Shaping a minibinder against a DCC1-like oxidoreductase

The target was a DCC1-like thiol-disulfide oxidoreductase family protein from Gammaproteobacteria: MTQQNNQTKVFFDGRCYICATEIAKLKERSTDLRFINIHAFKHLPKPKEVLLKQLYVQLPNNRWLLGLDANIYMWRNCGKIMLADFFSLPIIYPIAKKVYAWWANRRFNKLYQKLH

The starting binder was an 86-residue minibinder: DDEFDEAIDIALENMTPAEVALWFAKIFVKAFEEYVNKKHHKKKAKKYLKNLKEFIKEFEDDKDDDDGDDDYFLYLYRFMQDVFKN

The two are predicted to dock like this:
Amino acid sequence: MTQQNNQTKVFFDGRCYICATEIAKLKERSTDLRFINIHAFKHLPKPKEVLLKQLYVQLPNNRWLLGLDANIYMWRNCGKIMLADFFSLPIIYPIAKKVYAWWANRRFNKLYQKLH
Amino acid sequence: DDEFDEAIDIALENMTPAEVALWFAKIFVKAFEEYVNKKHHKKKAKKYLKNLKEFIKEFEDDKDDDDGDDDYFLYLYRFMQDVFKN
């Protein structure tokens, strides 16, 4: 059993230039996160299409965060504390969570629906 | 699942992508304005607030010319990253 493979994992879409660019910036700040390019990893713990639809973070005990919750966790663990705290505010959080989910679904459909 | 959550769902179903982006940007401005008005690093925060309000004006001017391009959400996201750089 390797403890390095039980790091918190952030699954990102490496073919989304904007997504990959933002993740690259966060990597420079990360101390405890393993960033996994969904397109480069052959043995994904969830279906590829699921992981491409929005941000997923896998915690060491196989618990998952998705959507805005995954983003907030990632930001906090990359030193972007004020950003994470702002999006956790009671007035912002419920709205932002629904807006993110809506945006992520729309982004997925634009990037991948036409490649069929 | 309260009445507030349902109202957000209905709003999202009835807006174009450009309208959603503008709507959320205005919510962001109001929340950030309250943050800035508290006694914090006011000079830098006020400059960010001014730039954000100018972004909103450009956004409103452009939304009728666009077909609901996702670039407005990306622009807002990058702006937020700059505002909360640390």

The site was largely helical. The target's L83, F86, F87, I92, I95 and V99 formed a hydrophobic surface that continued to W102 and W103, with positive charge supplied by K98, R106 and K110. The binder met this surface with helices 1, 2 and 4. All structures and changes in binding described here came from computation, and none was measured. Each design added mutations to the baseline, meaning the best binder up to that point, and was compared with it.

Y35→F + D71→V was predicted to boost binding. In binder helix 2, Y35 had only grazed the target's M82, whereas F35 packed against M82, D85, F86 and L89. Removing the hydroxyl plausibly let the ring settle into this mostly nonpolar patch. Position 71, in binder helix 4, had no steady target contact before or after. Elsewhere, the binder's F24, F73 and M80 gained contacts with the target's I92, V99 and L83, respectively. The contacts pointed toward F35, but neither mutation was tested alone. Both entered the baseline.

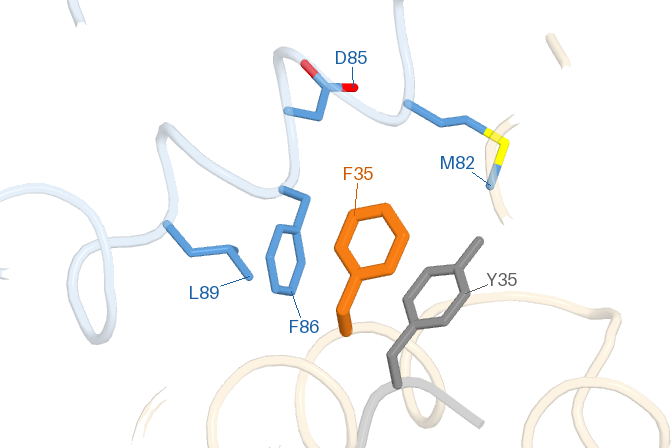
Y35→F beside the target's M82, D85, F86 and L89, with the old side chain in gray, the new one in orange and target residues in blue. Only one of the repeated predictions is pictured each time, with dashes for its possible hydrogen bonds; the text follows the consensus of the predictions, so the two can differ.

With L12→V, predicted affinity fell sharply. L12, in binder helix 1, had rested against the target's K98 and W102, and the variant could not be placed on the target with confidence. Valine is shorter and favors helices less, so it may have fallen short of those side chains or unsettled the helix.

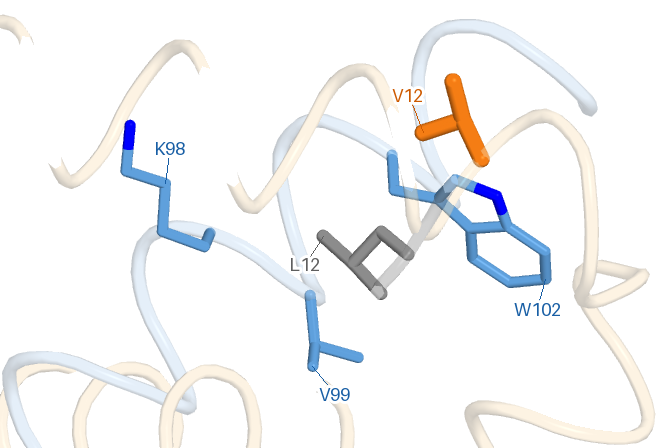
L12→V laid onto the baseline's pose, near the target's K98, V99 and W102.

M80→Y was predicted to destabilize the complex greatly. From binder helix 4, methionine had touched the target's L83 and F87, while tyrosine kept only F87. The binder's F24 also traded the target's I92 for F87. A rigid ring with a polar tip probably fitted poorly where a flexible chain had followed the surface.

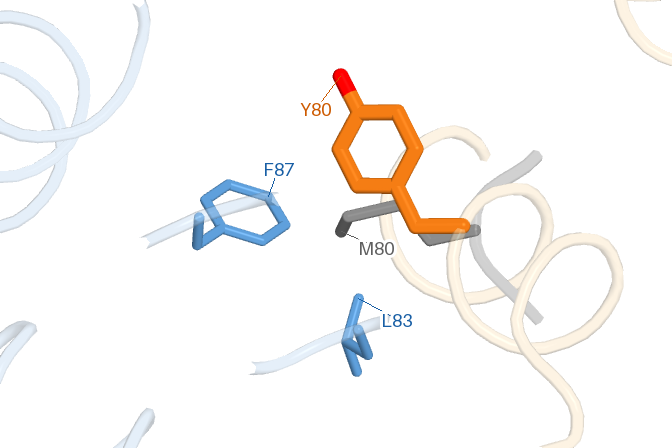
M80→Y with the target's L83 and F87.

Computed binding went down with F28→Q. In binder helix 2, F28 had lain against the target's F86, but glutamine only brushed F86, F87 and I92. The binder's F24 lost the target's I92, and new contacts from helix 4, including a hydrogen bond from the binder's D70 to the target's W103, did not compensate. A polar amide was likely a poor substitute for ring-against-ring packing.

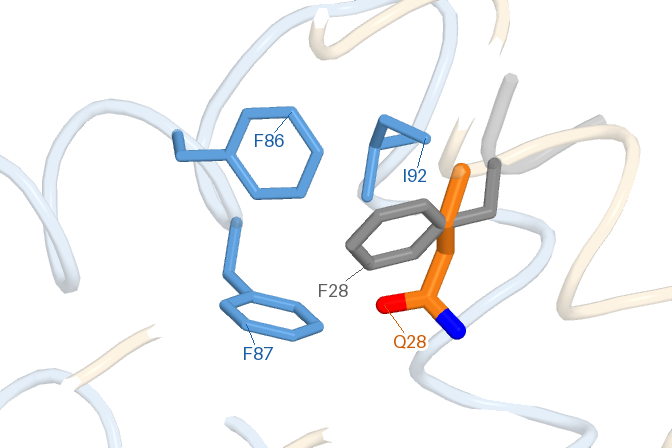
F28→Q near the target's F86, F87 and I92.

L12→D + A31→L was expected to hurt badly. The binder's L12 had contacted the target's K98 and W102, and A31, in helix 2, had sat against the target's F86 and I92. No reliable pose emerged for the variant. Aspartate removed hydrophobic surface where valine had already fared poorly, and leucine may have crowded position 31, but their effects could not be separated.

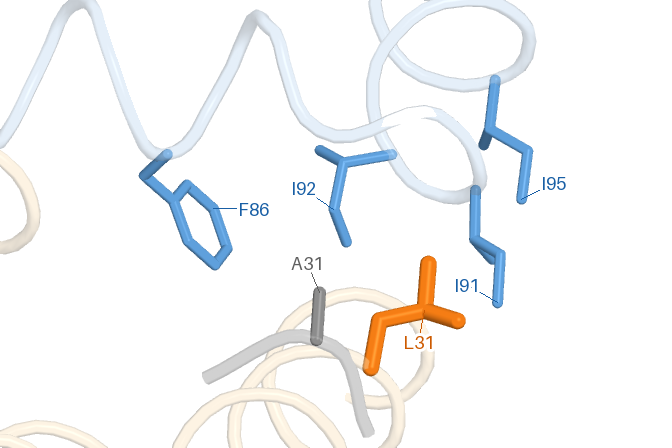
A31→L with the target's F86, I91, I92 and I95.

A31→G + E34→K was predicted to diminish binding. Glycine kept only a trace of alanine's packing against the target's F86 and I92, while position 34, on the same binder helix, skimmed the target's I91 with either charge. The binder's F24 and F35 lost the target's I92 and D85, respectively. Losing a methyl group and loosening the helix could explain the drop, though the charge reversal may have contributed.

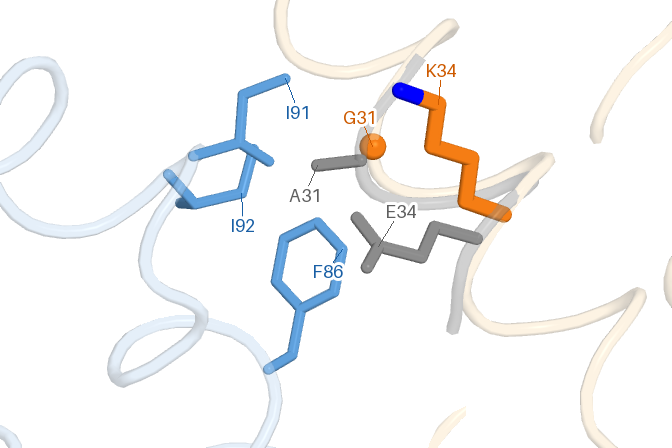
A31→G + E34→K beside the target's F86, I91 and I92.

D69→A left predicted affinity about the same. In binder helix 4, D69 had packed against the target's W102 and R106 and formed a salt bridge with the arginine. Alanine made no lasting contact, but the binder's neighboring D70 took up a salt bridge with R106, which may have covered the loss. The baseline kept D69.

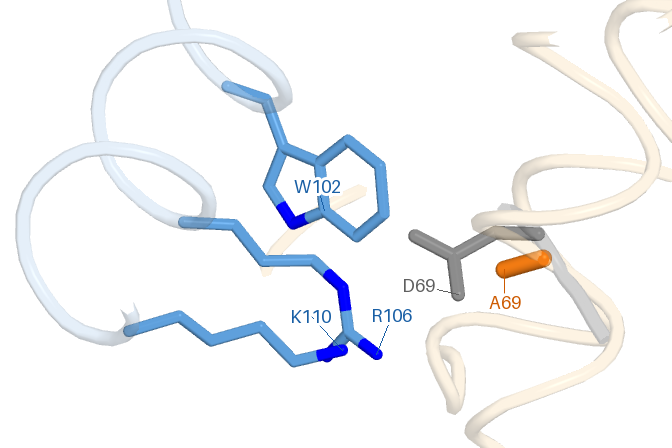
D69→A near the target's W102, R106 and K110.

Computed binding was essentially unchanged by F4→M. In binder helix 1, the ring had covered the target's P94 and I95, and methionine retained only P94. Other binder residues also packed against I95, perhaps making this contact dispensable. The mutation was not carried forward.

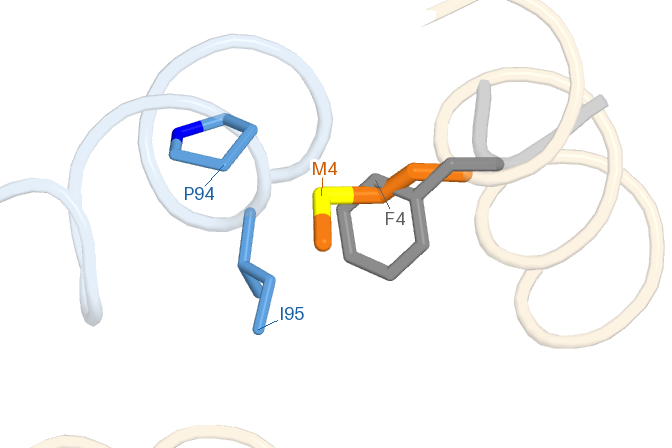
F4→M with the target's P94 and I95.

With D5→M + K85→W, predicted affinity fell. In binder helix 1, M5 kept aspartate's contact with the target's K98 and added P94. The binder's loop residue K85 had scarcely reached the target's R29 and K80, whereas tryptophan packed against both and L26, with backbone hydrogen bonds to R29 and K80. The binder's F84 gained a backbone hydrogen bond to the target's K80, while its F24 lost the target's I92. These mostly added contacts did not explain the decline.

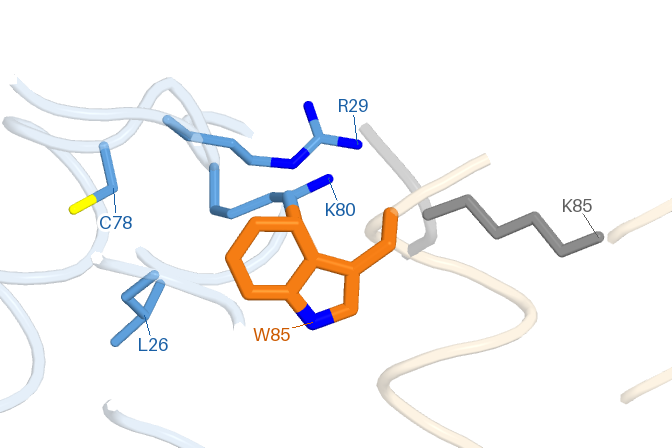
K85→W among the target's L26, R29, C78 and K80.

F32→G + F73→D was predicted to destabilize the complex severely. F32, in binder helix 2, had leaned on the target's F86, and F73, in helix 4, on the target's V99, W102 and W103. The variant had no dependable placement. Removing a ring from each part of the hydrophobic face, while introducing a flexible residue and a charge, offered several possible causes.

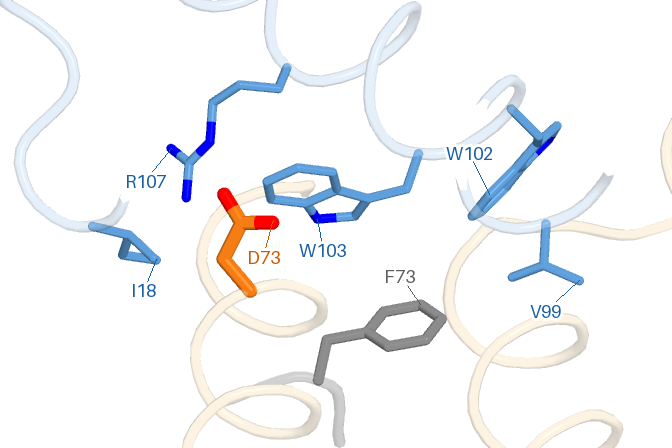
F73→D laid onto the baseline's pose, with the target's I18, V99, W102, W103 and R107.

D70→V was expected to hurt. Aspartate in binder helix 4 had formed a salt bridge with the target's K110, which valine hardly touched. With no other contact changes, the missing charge pair was the likeliest cause.

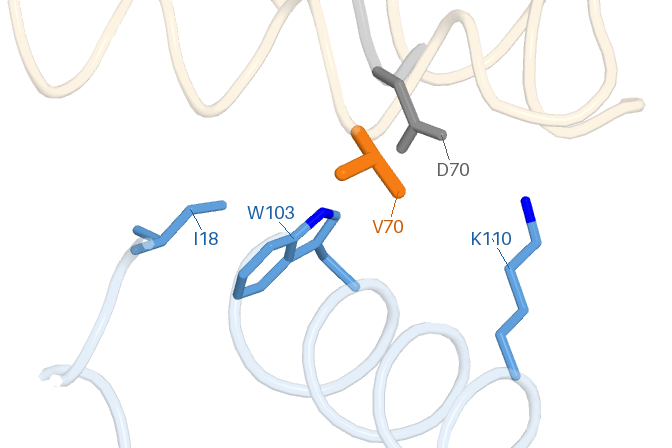
D70→V near the target's I18, W103 and K110.

Computed binding went down steeply with K39→R + F73→I. Binder loop position 39 stayed peripheral, grazing the target's M82 as lysine and M82 and D85 as arginine. Isoleucine at 73 kept the target's V99 but lost W102 and W103. The binder's M80 and F84 also lost the target's F87 and F86, respectively, although its F28 gained F87. This suggested that the tryptophans needed a broad aromatic partner, but F73→I was not isolated.

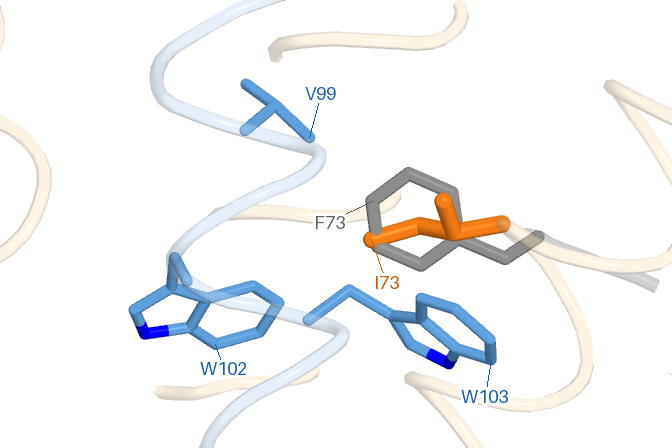
F73→I with the target's V99, W102 and W103.

Predicted affinity rose with F59→Q. This position in binder helix 3 had no steady target contact as either residue, yet the binder's loop residue D67 gained a salt bridge with the target's R106. The benefit was presumably indirect, perhaps through a shift in helix 3 and the acidic loop after it. Q59 joined F35 and V71 in the baseline.

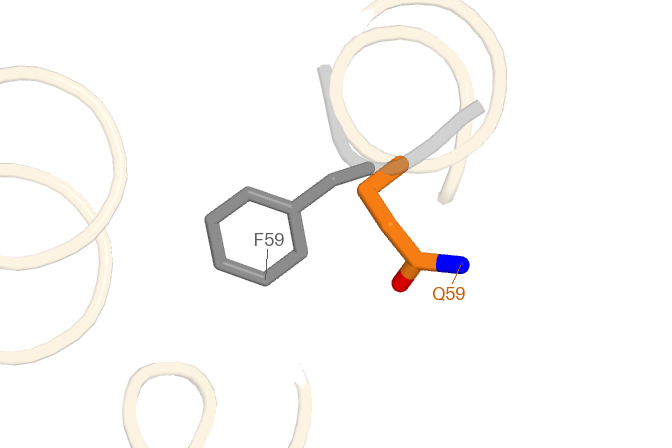
F59→Q, with no target residue close enough to be drawn.

L74→A + F84→M was predicted to diminish binding relative to this new baseline. Both positions lay in binder helix 4, where neither L74 nor its replacement held a steady target contact. F84 had packed against the target's M82, L83 and F86 and made a backbone hydrogen bond to K80, while methionine kept only L83 and F86. Reduced coverage may have mattered, as may altered packing within the binder at position 74.

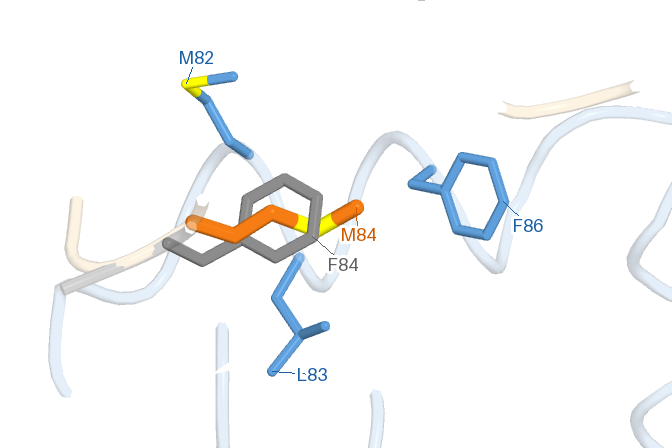
F84→M beside the target's M82, L83 and F86.

F28→T + F73→M brought a large fall in predicted affinity. Threonine still touched the target's F86, but methionine at 73 kept only W103, giving up V99 and W102. The binder's F24 lost the target's I92, and its D67 lost the salt bridge to R106. The result again fitted a need for a ring at 73, although position 28 had already proved sensitive by itself.

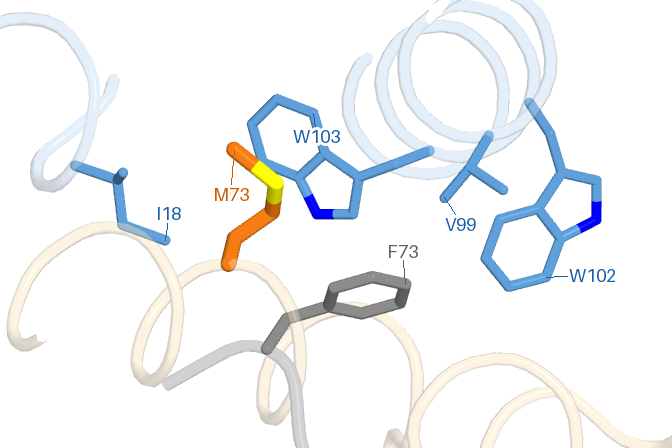
F73→M near the target's I18, V99, W102 and W103.

F24→L was expected to hurt greatly. From binder helix 2, F24 had spanned the target's I92, I95, A96 and V99, and leucine reached only V99. The binder's V20 and F28 picked up contacts, but its F35 lost the target's M82, D85 and F86. Leucine preserved hydrophobicity, so the ring's size and shape probably helped seat the whole helix.

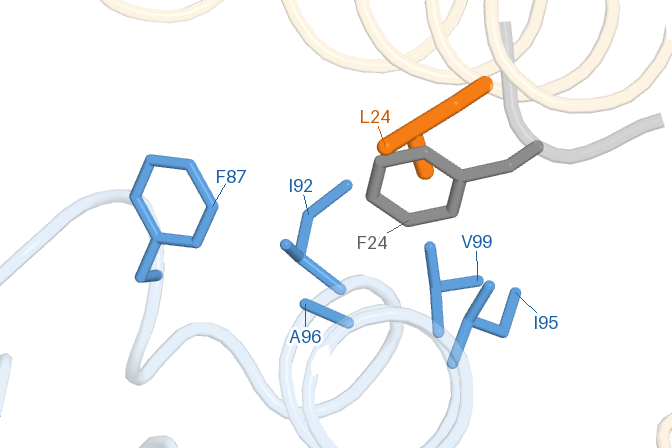
F24→L with the target's F87, I92, I95, A96 and V99.

With M80→N, computed binding went far down. The binder's methionine had nestled against the target's L83 and F87, and the variant yielded no trustworthy pose. Asparagine is short and polar. Taken with the tyrosine result, this suggested a preference for a flexible, nonpolar side chain of moderate size.

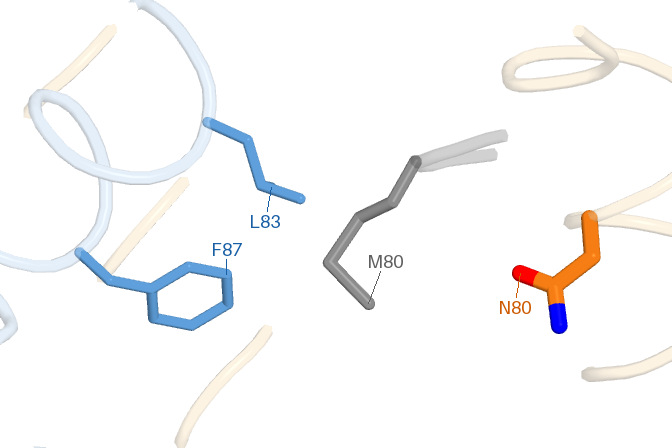
M80→N laid onto the baseline's pose, beside the target's L83 and F87.

The best design overall carried Y35→F + F59→Q + D71→V, had a confidently modelled interface and was predicted to bind far better than the start: DDEFDEAIDIALENMTPAEVALWFAKIFVKAFEEFVNKKHHKKKAKKYLKNLKEFIKEQEDDKDDDDGDDVYFLYLYRFMQDVFKN

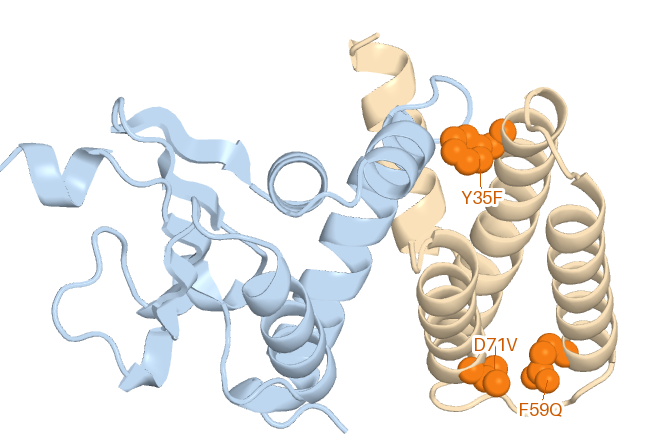
The whole final complex, with the target in pale blue, the binder in pale orange and the side chains that differ from the start as orange spheres.

The predictions favored a closely fitted hydrophobic face. Single mutations gave the clearest evidence, supporting leucine at binder position 12 against the target's K98 and W102, phenylalanine at 24 across its I92, I95, A96 and V99, phenylalanine at 28 on its F86, and methionine at 80 against its L83 and F87. Paired mutations suggested, less firmly, phenylalanine at binder position 73 for the target's tryptophans, phenylalanines at 35 and 84 around its M82 and F86, and alanine at binder position 31.

Beside that face, the predictions favored acidic binder residues opposite the target's R106 and K110, notably D70, and away from it they favored glutamine at 59. Binder positions 4 and 69 tolerated the substitutions tried. The changes to avoid were shrinking the central hydrophobic side chains, making them polar or charged, and placing a bulky tyrosine at 80. Extra contacts at the rim were no guarantee of better predicted binding.